# Substitutions in a minibinder against a bacterial MazF family transcriptional regulator

Target: MTAPPASLETMCLDGVCNPRGENSMKQGDIVITRLDPAKGRELGKQRPVVVLTDTDFLEARPNLLLVCPLMSTFDPKYTEFLVPIPARAGLDRDSYAAIIQCRTLSRQRILAKGRVFARCTPLELATLLNHLLMLTNAEEMLSLFRSAG

Starting minibinder: GKAEEYMKLIEKMYDKLEKNDPDELSDEERLKMAREFLKLMGSPNSKKLLKMIDNEEEDEESEFSKEMAIRIAFVQIPLLAVFMYKNS

Co-folded model of the target and the binder:
């Protein structure tokens, strides 16, 4: 059992926890992850990602996170599914969030103990979440559970 | 009822992903879980994704579509689990 319990207090047992919970990841935060296989990788194999997991669910400290990697370049044919994330404090270069690259990721792949380096604006996040709903056909998916229940 | 069986199966899939880093699953394990999930859902979209996964063409476009369908399934499982968690 390597997954932490759902309780937030487990992270504070030795006093090295996130101070008072104020620096916890939230939906729309940008963190650094290790996305490549472990094979003597250099720092250049690390990639910033937008956290897409619901903020209330993040408080339960789940082992699985939904993320969208940021890219520094993009294929112009798919512009309508990209969200530009211009450079800002904590993010040196203009980047693009491409929902087609979203993935489910183990929390263990989040680097720097979940330090938040930057964050999406509300509009950037809302746009990316709309793309996620379209990619997953969320309306159909959830309706199956409503009619089944 | 059936709704409870669906939820129980989704929770089981979520727990398996939580215990086993998704990026450490073999290609065979990823394929098996994606198929099981999409068959469980049984919707028109799920059937479309299953066709992409079961496409035996090996050209670059077909392999990209297959990987995308598997990735979508792996995103849908946690989304459903969160939905069920918030409505329990």
């Amino acid at each position: 059992m390597t997954a932490p319990p759902a309780s937030l207090e487990t992270m504070c047992l030795d006093g090295v926890c996130n101070p008072r919970g104020e620096n916890s990841m939230k939906q729309g935060d940008i963190v650094i992850t290790r996305l490549d296989p472990a094979k003597g990788r250099e720092l250049g194999k690390q990639r910033p990602v937008v956290v897409l997991t619901d903020t209330d669910f993040l408080e339960a400290r789940p082992n699985l996170l939904l993320v969208c990697p940021l890219m520094s370049t993009f294929d112009p044919k798919y512009t309508e599914f990209l969200v530009p994330i211009p450079a800002r404090a904590g993010l040196d270069r203009d980047s693009y969030a491409a929902i087609i690259q979203c993935r489910t990721l183990s929390r263990q792949r989040i680097l720097a103990k979940g330090r938040v380096f930057a964050r999406c604006t509300p509009l950037e996040l809302a746009t990316l979440l709309n793309h996620l709903l379209m990619l997953t056909n969320a309306e159909e998916m959830l309706s199956l559970f409503r009619s089944a229940g | 009822g059936k709704a409870e069986e669906y939820m129980k199966l989704i929770e089981k899939m979520y727990d398996k992903l939580e215990k086993n880093d998704p990026d450490e699953l073999s290609d065979e394990e990823r394929l098996k879980m994606a198929r099981e999930f999409l068959k469980l859902m049984g919707s028109p979209n799920s059937k479309k994704l299953l066709k992409m996964i079961d496409n035996e063409e090996e050209d670059e476009e077909s392999e990209f579509s297959k990987e995308m369908a598997i990735r979508i399934a792996f995103v849908q499982i946690p989304l459903l689990a969160v939905f069920m968690y918030k409505n329990s």

All structures and binding outcomes here are computed, not measured, and may be mistaken.

## 1. What does S43T/N45F do to the starting design?

It is predicted to boost binding, and becomes the incumbent. Binder T43, in a loop, keeps serine's hydrogen bond to target E140 and contact with L144. In helix 3, F45 keeps the backbone hydrogen bond to E140 and extends from target N137 onto T136. The ring may cover more surface, though this variant cannot separate the substitutions.

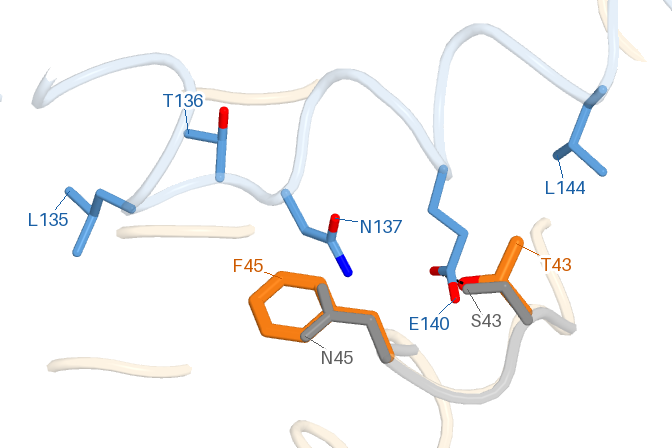
N45F and S43T near target T136, N137, E140 and L144, with old side chains gray, new ones orange and target residues blue. Dashes in these pictures mark polar contacts in a single prediction; a bond that most other predictions lack is treated as absent in the text.

## 2. How does L80Y, in helix 4, fare?

Predicted binding is unchanged, so L80 stays. The binder's leucine touches target M141 and F145, whereas tyrosine touches M141 and A138. The larger ring seems to trade contacts without adding anything useful.

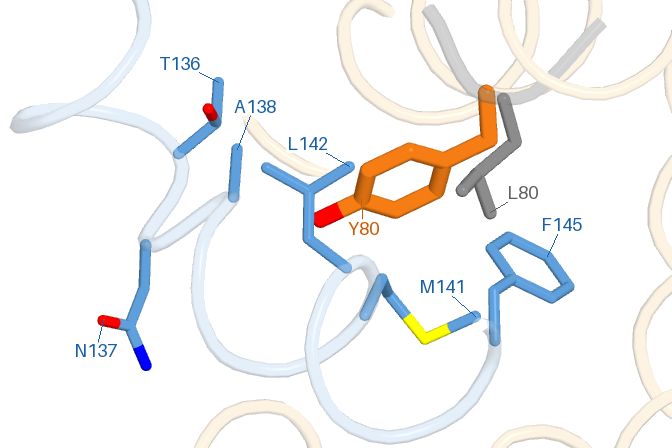
L80Y with target A138, M141 and F145.

## 3. Can helix 1 take A3V/Y6I/Y14H/L17R?

Predicted binding is much weaker, and the incumbent stands. Binder V3 and I6 touch target F145, and H14 still meets target L64. But R17 gives up leucine's contact with L64, and binder E18 slips off it too. Putting polar side chains beside this hydrophobic residue is a plausible cause.

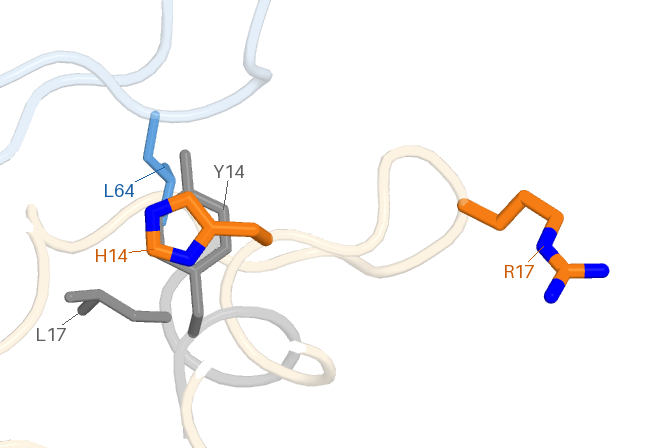
Y14H and L17R beside target L64, with the old binder laid onto the new pose.

## 4. What follows from K2G/T43V/F45Y/L79E?

Predicted binding is sharply reduced, with no reliable placement of the binder, so the variant is dropped. In the incumbent, L79 of helix 4 nestles among target L66, L132, T136 and M141, where burying a charge would be costly. Valine also lacks the hydroxyl of binder T43, a hydrogen-bond partner of target E140. Neither explanation is tested alone.

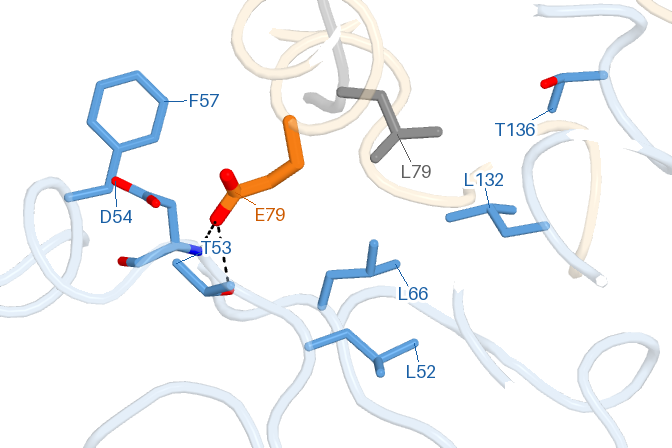
L79E with target L66, L132 and T136.

## 5. And E18I/E24R/R71S/F83Y?

This set is predicted to diminish binding greatly and is discarded. The modelled complex is too uncertain to read. Beforehand, binder E18 lies against target N63 and L64, R71 hydrogen-bonds to the backbone of target I100, and F83 touches target L142 and F145. Disturbing any of these could matter.

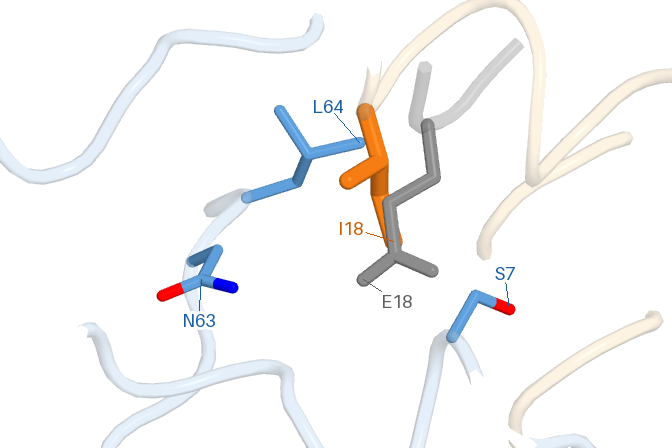
E18I near target N63 and L64.

## 6. What happens with the loop substitution D21S?

Predicted binding is stronger, making this the incumbent. Binder S21 stays against target S106 but forfeits aspartate's salt bridge to R109. Meanwhile binder E18 gains hydrogen bonds with the backbone of target N63 and L64. Perhaps a small neutral residue lets this acidic loop settle better; an exposed salt bridge need not be an asset.

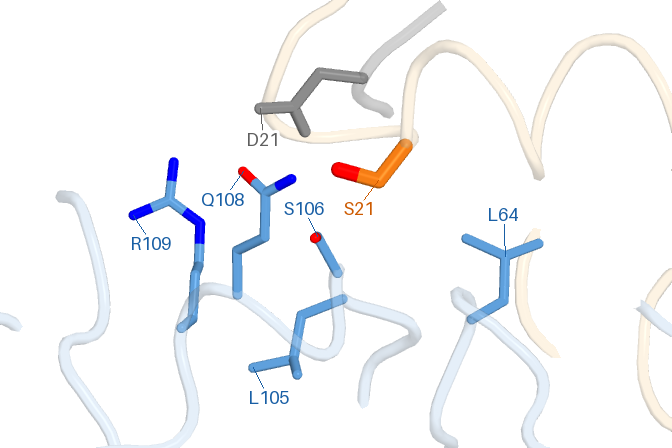
D21S with target S106 and R109.

## 7. Does F64N/F74Y in helix 4 make a difference?

Predicted binding is about the same, and neither substitution is kept. Binder N64 only grazes target Y78, where phenylalanine rested against Y78 and I100, suggesting that this ring is dispensable. Binder Y74 retains the hydrogen bond to target T104, which uses the binder's backbone and so needs no particular side chain.

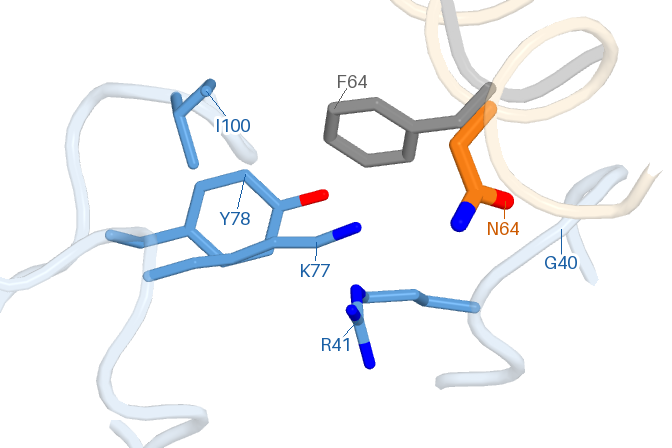
F64N near target Y78 and I100.

## 8. Where does E11D/E18K lead?

Predicted binding is far weaker, so the incumbent remains. Binder position 11 has no lasting target contact before or after. Further along helix 1, K18 merely brushes target N63 and L64, losing glutamate's packing and hydrogen bonds. The charge reversal is the likelier culprit, since lysine cannot accept hydrogen bonds as a carboxylate does.

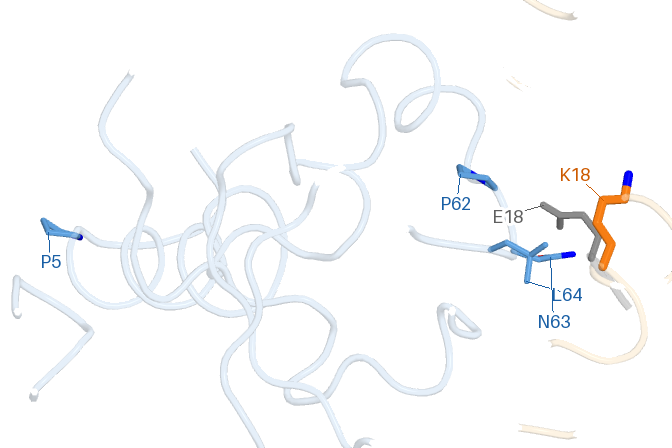
E18K beside target N63 and L64.

## 9. How does the binder respond to I10P/E60K/F64M/E67K?

Predicted binding is reduced, and the variant is set aside. Binder P10 nearly loses isoleucine's contact with target F145, while K60, M64 and K67 in helix 4 make no persistent contacts. Since position 64 tolerated losing its ring earlier, suspicion falls more on proline distorting helix 1, or on the charge reversals.

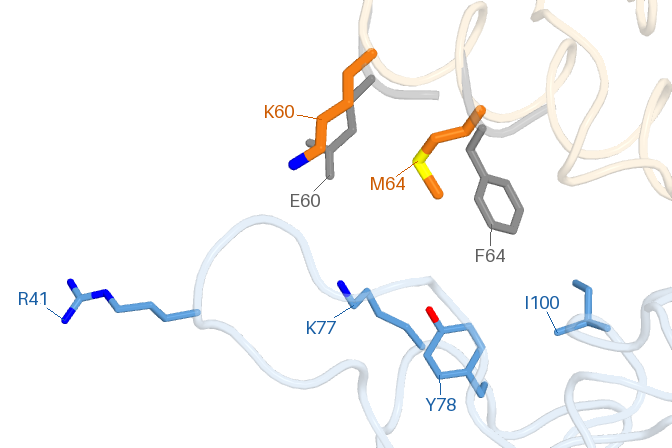
F64M and E60K with target K77, Y78 and I100.

## 10. What about E11L/Y14F/M41V/F64Y?

These are predicted to diminish binding and are not carried forward. Binder L11 finds no partner, F14 keeps tyrosine's contacts with target F57 and L64, and Y64 retains target Y78 but not I100. In helix 2, V41 scarcely reaches target M141 and L144, which methionine covered. That shorter reach may contribute.

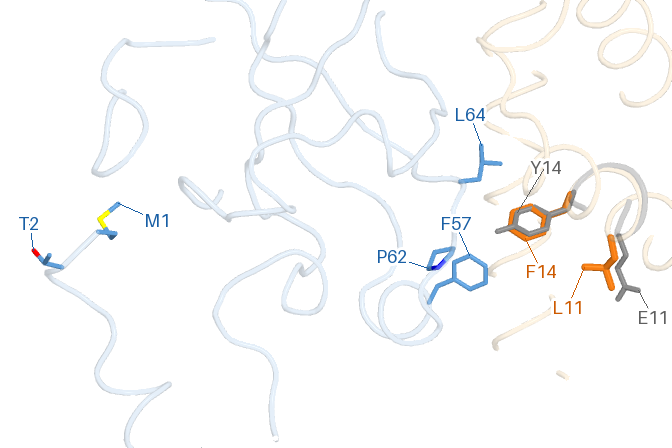
Y14F and E11L with target F57, P62 and L64.

## 11. What comes of Y6L/I10T/V75T/V82T?

Predicted binding is improved, and this variant takes over as incumbent. In helix 1, binder L6 still touches target F145, while T10 lets go of it. In helix 4, T75 keeps target L66 and C102 and exchanges R103 for T136; T82 stays against D54 and F57. Threonine has roughly valine's shape, with a hydroxyl that may suit these partly polar sites.

Elsewhere, binder E11 gains a salt bridge to target R61, and Y14 meets R61 and hydrogen-bonds to the L64 backbone, as binder E18 loses its hydrogen bonds. This rearrangement may help, but no single substitution can take credit.

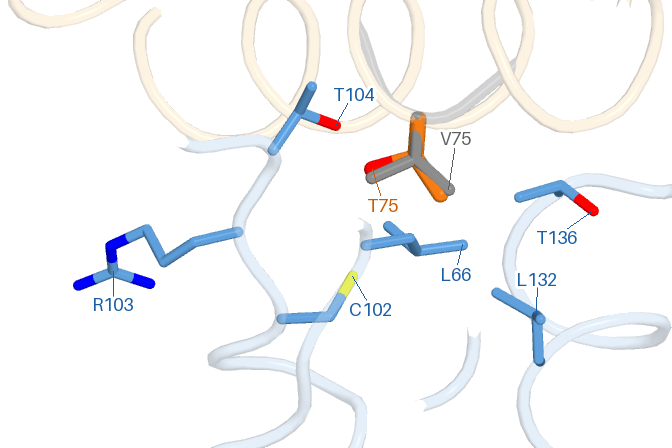
V75T among target L66, C102, R103 and T136.

## 12. What is the effect of M7K/D23E/T75I/Q76N?

Predicted binding falls steeply, leaving the incumbent in place. Binder I75 and N76 keep their predecessors' partners, and E23 retains the salt bridge to target R109. However, K7 abandons methionine's contact with target F145, and binder E11 and Y14 part from target R61. The loss may therefore lie along helix 1.

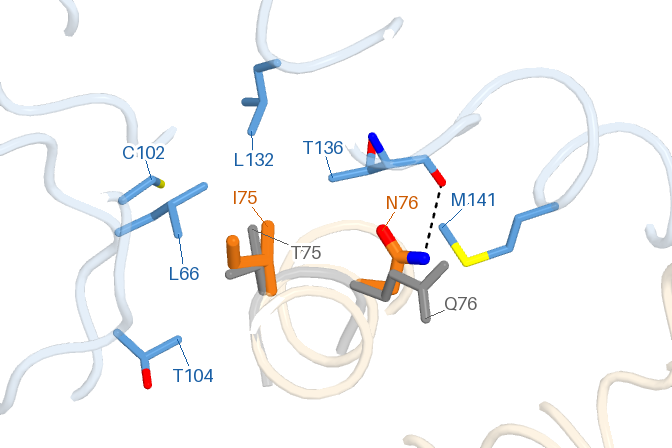
T75I and Q76N with target L66, C102, T136 and M141.

## 13. How does F45N/I72V/F74I/T82A turn out?

Predicted binding is much reduced, no trustworthy arrangement emerges, and the variant is rejected. The substitutions shrink binder side chains that met target T136 and N137 (F45), L135 (I72), and D54 and F57 (T82), and also replace the ring at 74. Accumulated loss of packing is a reasonable guess.

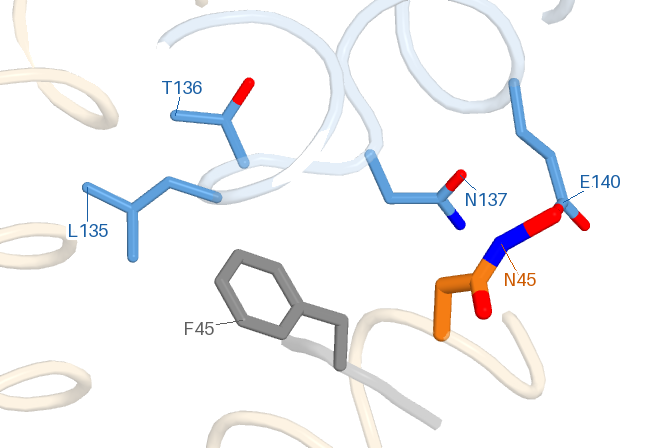
F45N near target L135, T136, N137 and E140.

## 14. What does F45N do alone?

Predicted binding is weaker, so F45 stays. Binder N45 keeps target N137 and the backbone hydrogen bond to E140 but loses T136; the E11 and Y14 contacts with target R61 also vanish. This supports a role for phenylalanine in the first variant's gain. The milder drop suggests that the previous variant's other substitutions added harm.

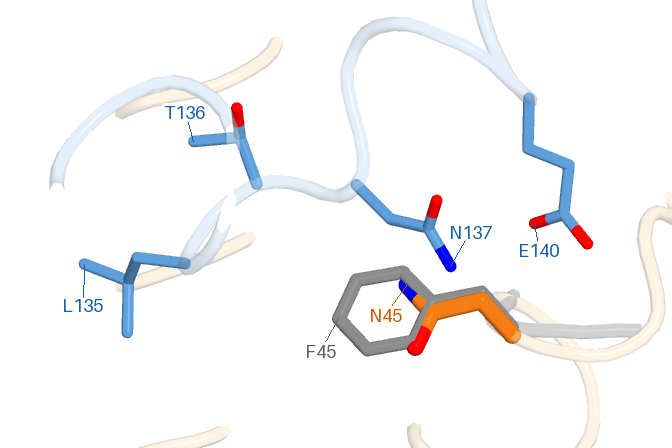
F45N on its own, beside target T136, N137 and E140.

## 15. Is F45H/I72M tolerated?

It is predicted to diminish binding severely and is not adopted. Binder H45 still touches target T136 and N137 but loses the backbone hydrogen bond to E140. M72 reaches target T136 as well as L135, and binder E11 and Y14 again leave target R61. Histidine may be too polar, or methionine may shift the fit.

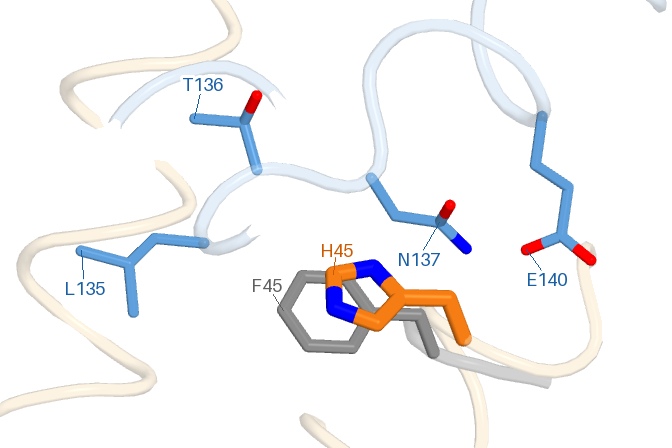
F45H with target T136, N137 and E140.

## 16. What results from D23Y/P44Y/M68W/K86Y?

Predicted binding is far weaker, with no dependable binding geometry, so the incumbent holds. The aromatics remove the salt bridges from binder D23 to target R109 and from binder K86 to target D54 and D56. Tryptophan may also crowd target I100, where binder M68 sat. The individual costs are unknown.

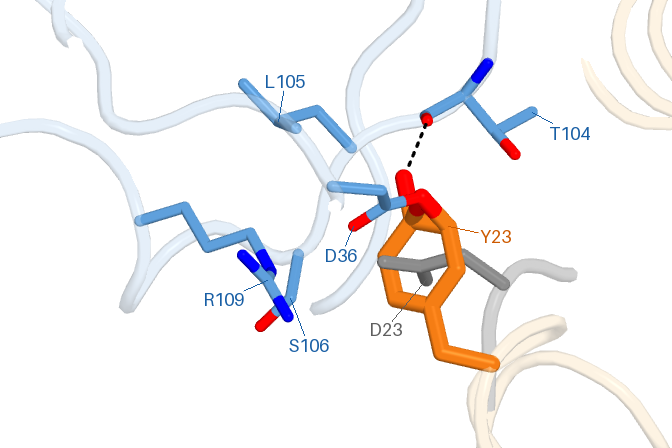
D23Y near target D36, S106 and R109.

## What this target wants from a binder

The best design is variant 11, carrying Y6L/I10T/D21S/S43T/N45F/V75T/V82T. Its predicted binding is much stronger than the starting design's, and its interface is modelled with confidence.

Final minibinder: GKAEELMKLTEKMYDKLEKNSPDELSDEERLKMAREFLKLMGTPFSKKLLKMIDNEEEDEESEFSKEMAIRIAFTQIPLLATFMYKNS

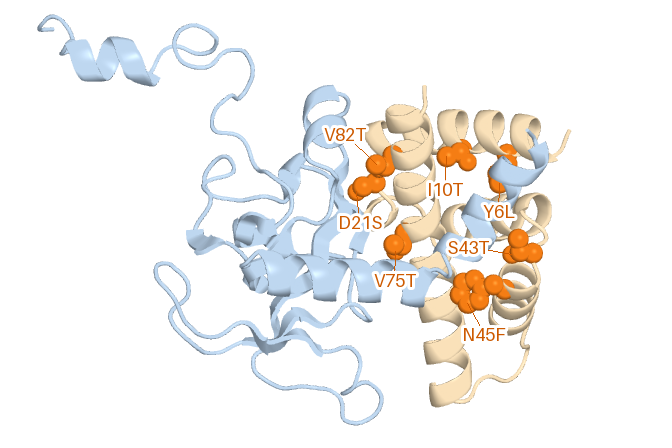
The final complex, with the target pale blue, the binder pale orange and side chains that differ from the start as orange spheres.

The predictions favor a hydrophobic centre: binder I72, L79, L80 and F83 against target L135, T136, M141, L142 and F145, flanked by L6, M7 and M41. Binder Y14 and L17 cover target L64. The clearest individual preferences are phenylalanine over asparagine at binder position 45 and serine over aspartate at 21. Threonines fit at 43, 75 and 82, though none is tested alone.

Around that centre, the models favor complementary charges: binder E11, D15 and E18 facing target R61, D23 facing R109, and K86 facing D54 and D56. Hydrogen bonds tie binder T43 and F45 to target E140, F74 to T104, and Q76 to T136. Binder positions 64, 74 and 80 appear to allow some variation.

The predictions disfavor variants with charges at the binder's hydrophobic positions 7, 17 and 79, lysine at 18, proline within helix 1, or aromatics replacing D23 and K86. These warnings all come from combined substitutions, so each remains an inference.